# Substitutions in a nanobody against an Akkermansia N-acetyltransferase

The target is an N-acetyltransferase from Akkermansia: MDSALLRNHDGAMIQQASREDFPAILKLQFLAFGEVAERLGLSTIPPLEQTLEQLQEEARNSVFLKYTENGRIVGSVRGCLDGRNACHVGKLIVDPSCRNRGLGRKLMQALEEHFRGQVAAYLLFTSADTPETLHLYRKLGYAELYRKEAGGMTTVFLEKKA

The starting nanobody, numbered sequentially rather than by an antibody scheme: ELQLVESGGGLVQAGGSLTVSCAASGSTDGIYSMGWSRQAPGKERELVAEIRDDGSIYYADTVKGRFTISRDNAKNTLYLQMNSLKPEDTAMYYCAALVADPLFGDWSKYWGQGTQVTVSG

All structures and changes in binding described here are computed predictions, not measurements.

## Round 1: G105->E

G105->E in the binder is predicted to be on par with the starting design. This CDR3 glycine makes a backbone-to-backbone hydrogen bond with target K91. Glutamate keeps it and adds a hydrogen bond to target T126, while binder F104 gains contact with target F33. The cost of partly burying a charge may cancel those gains. The starting design stays.

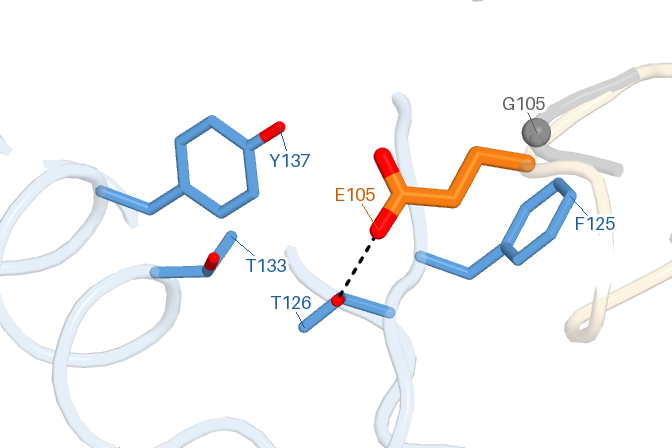
G105->E near target F125, T126, T133 and Y137, with the old side chain in gray, the new one in orange and target residues in blue. Each close-up shows one of several predicted models, with close polar atoms joined by dashes; some don't hold up in repeat predictions, and the text doesn't count them.

## Round 2: D29->Q/D53->F/D101->N/P102->D

The thing to know about D29->Q/D53->F/D101->N/P102->D is that it weakens the predicted interaction. Beforehand, binder D29 has a backbone hydrogen bond to target K148, and binder D53 forms a salt bridge with the same lysine. In CDR3, D101 grazes target F125, and P102 rests against target S127 and T155.

The variant cannot be placed reliably, so its contacts are unknown. Losing the salt bridge or the loop-stiffening proline could hurt, but neither is tested alone. The set is dropped.

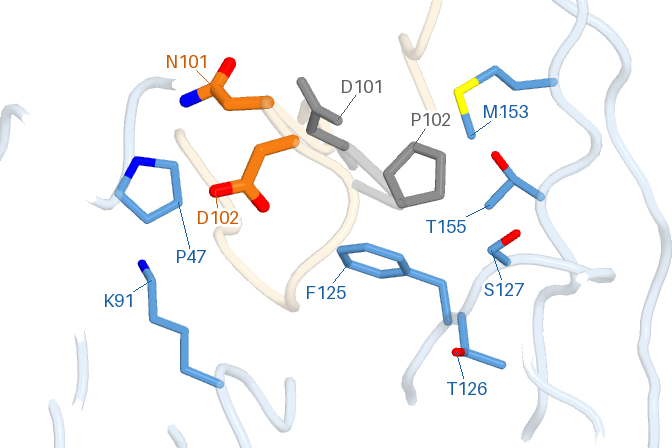
P102->D and D101->N laid onto the earlier design's pose, near target F125, S127, M153 and T155.

## Round 3: W107->N

When you put W107->N into the binder, predicted affinity falls. This CDR3 tryptophan lies against target strand residues H88, L123, L124, F125 and F157, and hydrogen bonds to the backbone of target V89. No dependable binding geometry emerges with asparagine, which is probably too small and polar to cover this largely hydrophobic patch. W107 stays.

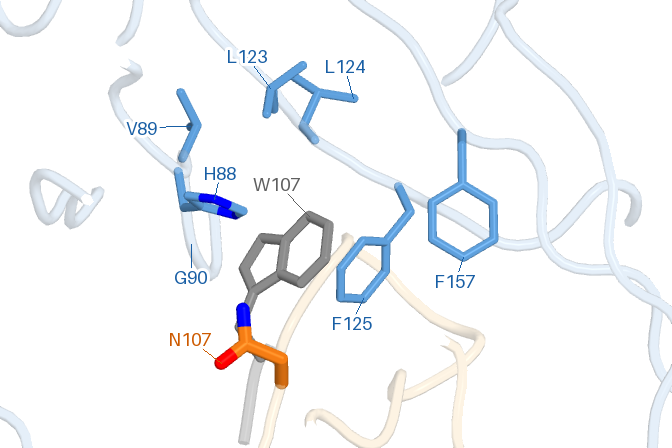
W107->N among target H88, V89, L123, F125 and F157.

## Round 4: S33->L

The model's output for S33->L is impaired binding. Binder S33, in CDR1, has no consistent contact with the target, and the leucine variant's position is uncertain, so contacts do not explain the loss. A bulkier residue might disturb the binder's own loops, but that is a guess. Serine is retained.

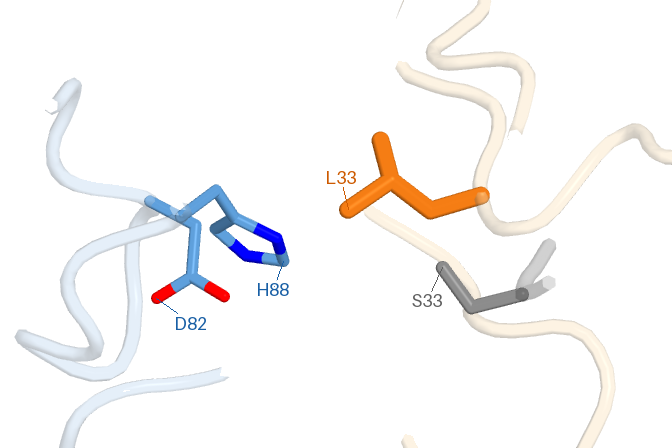
S33->L with target D82 and H88.

## Round 5: E50->N/R52->H/D54->S/A100->V

The verdict on E50->N/R52->H/D54->S/A100->V is reduced predicted binding. In the starting CDR2, E50 forms a salt bridge with target R84, R52 sits against that same arginine despite their like charges, and D54 touches target Y146. In CDR3, A100 fits against target F125 and F157.

The modelling finds no convincing arrangement for the variant. Valine could crowd the aromatic rings, or CDR2 could miss its charges, and the effects cannot be separated. None of these substitutions is kept.

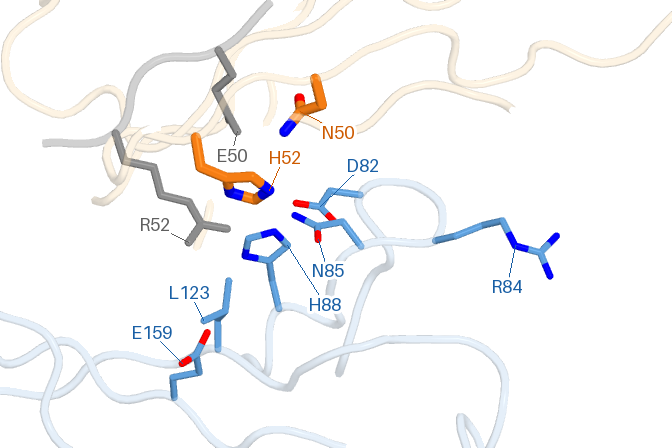
R52->H and E50->N near target D82, R84, H88 and E159.

## Round 6: Y32->F

Y32->F is predicted to give a better binder than the starting design. The CDR1 tyrosine contacts target Y146 and F157, and phenylalanine keeps both while also reaching target L123. Only the hydroxyl is removed, which suggests that a less polar ring settles more comfortably on this hydrophobic surface. This becomes the best design so far.

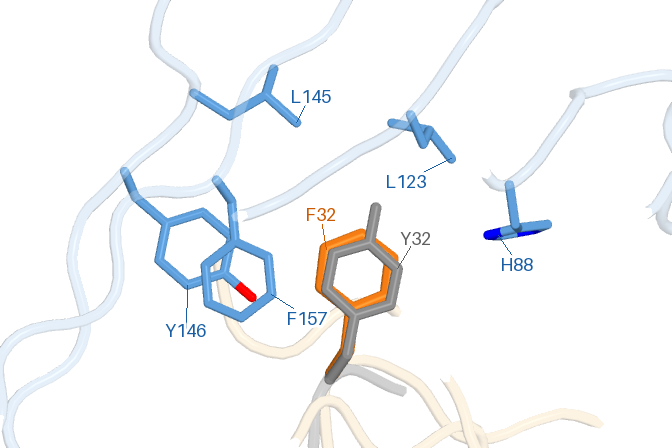
Y32->F beside target L123, Y146 and F157.

## Round 7: K109->R

What to know about K109->R is that it leaves the computed interaction about where it was. This CDR3 lysine has no lasting target contact, and arginine only brushes target D82. Exchanging positive residues at the fringe of the interface seems to matter little, and K109 stays.

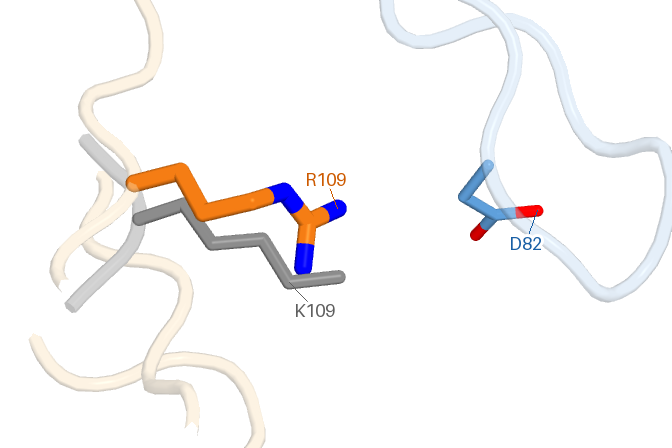
K109->R near target D82.

## Round 8: F32->I

Put F32->I into the binder and predicted affinity falls sharply. Phenylalanine lies against target L123, Y146 and F157, whereas the isoleucine variant has no trustworthy placement. Since tyrosine also makes aromatic contacts here, the position probably needs the reach and flat face of a ring, which a branched aliphatic side chain lacks. F32 is kept.

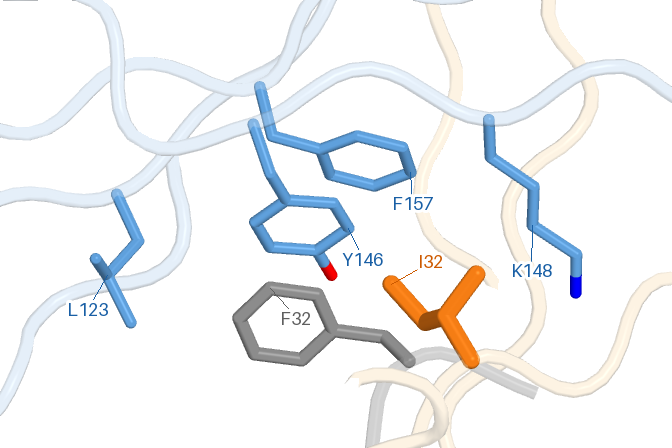
F32->I with target L123, Y146, K148 and F157.

## Round 9: R52->Y

For R52->Y, the model returns essentially unaltered binding. In the best design so far, binder R52 touches target L123 and forms a salt bridge with target E159, but lies near the positive target R84. Tyrosine instead leans on target D82 and R84 and hydrogen bonds to the backbone of target G83.

Nearby contacts shift too. Binder D54 takes over from E50 as the salt bridge partner of target R84, and binder D53 gains a hydrogen bond to target Y146. Binder F32 trades target Y146 for H88, and framework L47 loses target G83. Gains and losses appear to balance, and R52 remains.

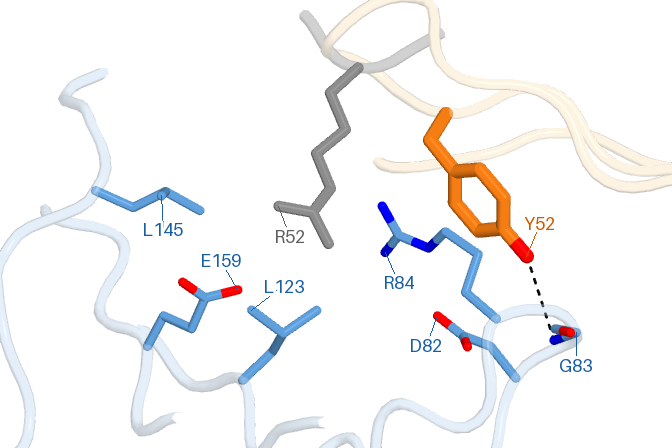
R52->Y near target D82, G83, R84, L123 and E159.

## Round 10: G30->N/Y58->V/F104->L/K109->Q

The computed verdict on G30->N/Y58->V/F104->L/K109->Q is reduced binding. Binder F104 covers target P46 and P47, while leucine reaches only P46. In CDR2, replacing Y58 with valine leaves just a glancing contact with target R84. The binder's new N30 merely skims target K148 and A150, as its Q109 does target D82. Thinner packing is a plausible cause, though no single substitution can be blamed. The set is discarded.

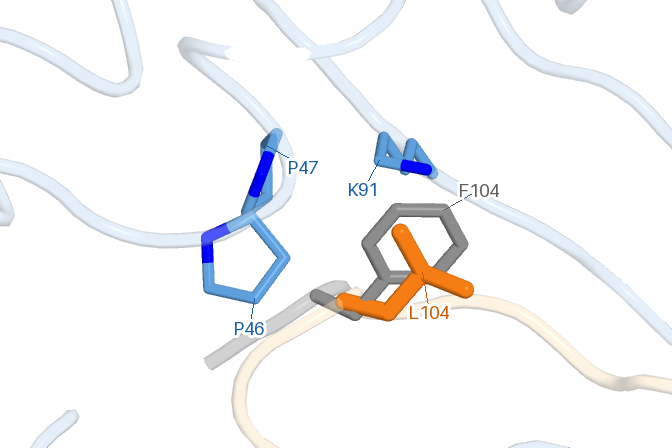
F104->L beside target P46, P47 and K91.

## Round 11: F104->D

With F104->D, the binder is expected to outperform the best design so far. Aspartate gives up target P47 but stays against P46, and it gains both a salt bridge and a backbone hydrogen bond with target K91. Binder D106 also picks up a salt bridge with target R78.

The prolines make this site look suited to a ring, but pairing with the nearby lysine appears to be worth more. D104 is carried forward with F32.

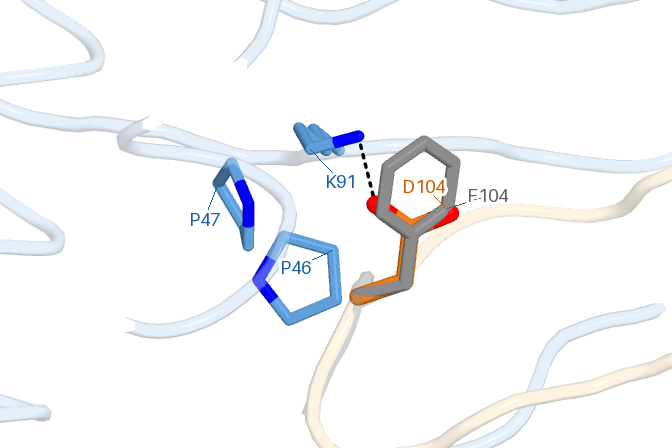
F104->D beside target P46, P47 and K91.

## Round 12: D104->L

The main point about D104->L is that it greatly weakens the modelled interaction. Leucine keeps the contact with target P46 and the backbone hydrogen bond to target K91, but cannot form the salt bridge. The two side chains are similar in shape, so this points to the charge as aspartate's main contribution. D104 stays.

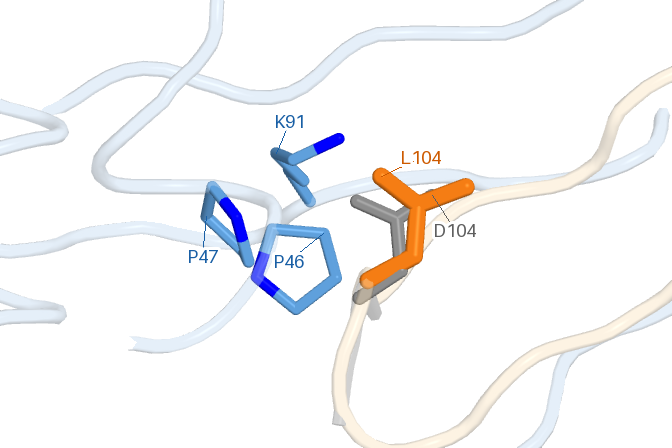
D104->L with target P46, P47 and K91.

## Round 13: F32->D/D54->L/Y58->D/D104->W

When F32->D/D54->L/Y58->D/D104->W goes into the binder, predicted affinity drops steeply. The set removes the ring that meets target L123, Y146 and F157, along with the carboxylate paired with target K91. It also alters the CDR2 residues resting on target Y146 and R84.

The resulting complex is too uncertain to read contacts from. Earlier single substitutions make binder positions 32 and 104 the likely suspects, without clearing the others. Nothing is carried forward.

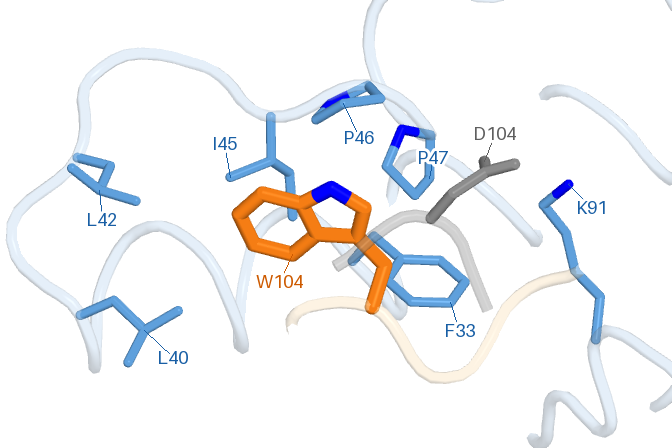
D104->W near target F33, I45, P46, P47 and K91.

## Round 14: G30->L/Y58->V/G105->E/D106->N

Model output for G30->L/Y58->V/G105->E/D106->N shows improved binding. Binder D106 has salt bridges with target R78 and K91, but sits close to the negative target E58. Asparagine gives up those bridges, stays against K91 and hydrogen bonds to E58. Binder position 105 goes from light contacts to lying against target F33, with a backbone-to-backbone hydrogen bond to target K91. Binder L103 gains target I45, V58 maintains contact with target R84, and L30 only grazes target K148 and A150.

Relief of charge repulsion is an attractive explanation, but it is not isolated. G105->E was neutral alone in an earlier background, and Y58->V belonged to a losing set, so the credit goes to the combination. All four enter the best design so far.

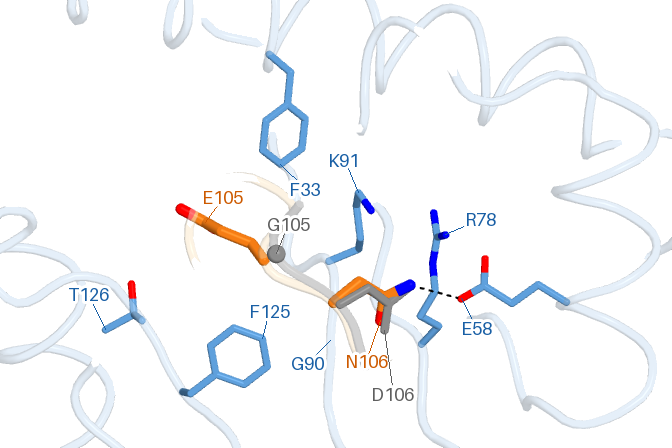
D106->N and G105->E among target F33, E58, R78 and K91.

## Round 15: D104->L

The verdict on D104->L in this new background is greatly reduced predicted binding. Leucine touches target P46 and P47, but both the salt bridge and the backbone hydrogen bond to target K91 disappear. Binder L103 also loses target L42 and I45. New contacts from binder L30 to target K148 and from binder F32 to target H88 do not compensate. Even with E105 next door, the binder seems to need its charge at 104, and aspartate stays.

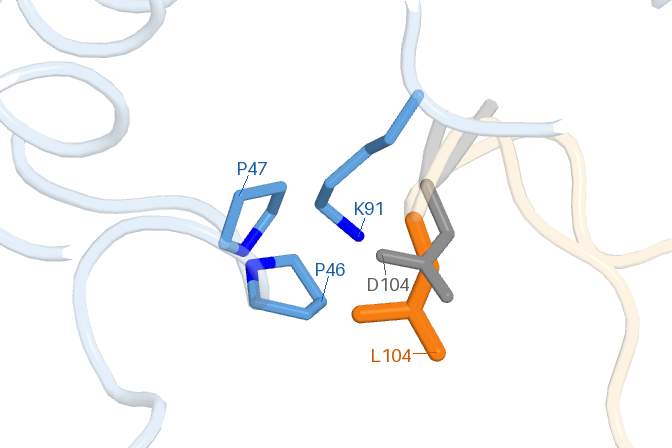
D104->L next to target P46, P47 and K91.

## Round 16: L30->D/E50->Y/D53->S/W107->Y

L30->D/E50->Y/D53->S/W107->Y is predicted to make a far poorer binder than the best design so far. Going in, binder L30 is marginal to the interface and E50 has no stable target contact. By contrast, binder D53 pairs with target K148, and W107 spans the patch around target F125 while bonding to the backbone of target V89.

No reliable complex is obtained for the variant. The lost salt bridge and smaller ring are reasonable explanations, though their shares are unknown. The set is rejected.

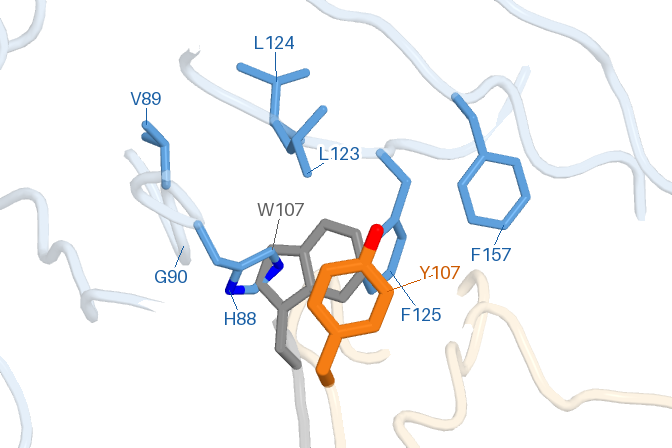
W107->Y among target H88, V89, L123, F125 and F157.

## What this target wants from a binder

The best design overall comes from round 14. It carries G30->L/Y32->F/Y58->V/F104->D/G105->E/D106->N, has a confidently modelled interface and is predicted to bind far better than the start.

Its sequence: ELQLVESGGGLVQAGGSLTVSCAASGSTDLIFSMGWSRQAPGKERELVAEIRDDGSIVYADTVKGRFTISRDNAKNTLYLQMNSLKPEDTAMYYCAALVADPLDENWSKYWGQGTQVTVSG

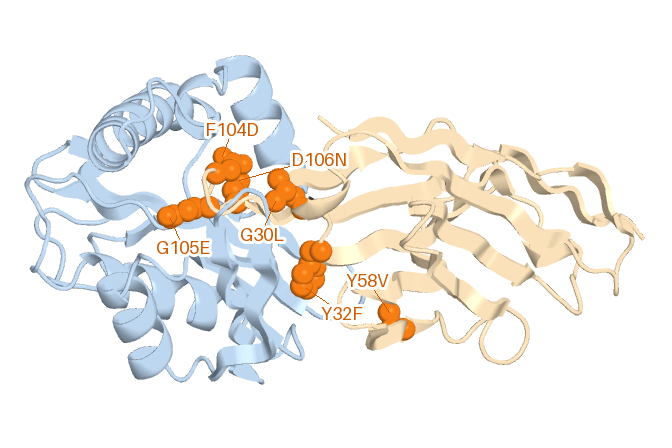
The whole final complex, with the target in pale blue, the binder in pale orange and side chains that differ from the start as orange spheres.

The predictions favor aromatic residues against the target's hydrophobic strand surface. That means tryptophan at binder position 107, covering target H88, L123, L124, F125 and F157, and phenylalanine at binder position 32, meeting target L123, Y146 and F157. They also favor aspartate at binder position 104, paired with target K91. Beside it, binder E105 and a neutral N106 facing target E58 are supported as part of a combination.

Other binder contacts persist without being tested singly: D53 pairs with target K148, the small A100 fits against target F125 and F157, and P102 and L103 meet target M153. Binder positions 52 and 109 look more forgiving, accepting tyrosine and arginine respectively with no clear change.

The predictions argue against replacing the ring at binder position 32 with isoleucine, putting a small polar residue at 107, enlarging S33 to leucine, or trading the charge at 104 for a hydrophobic side chain.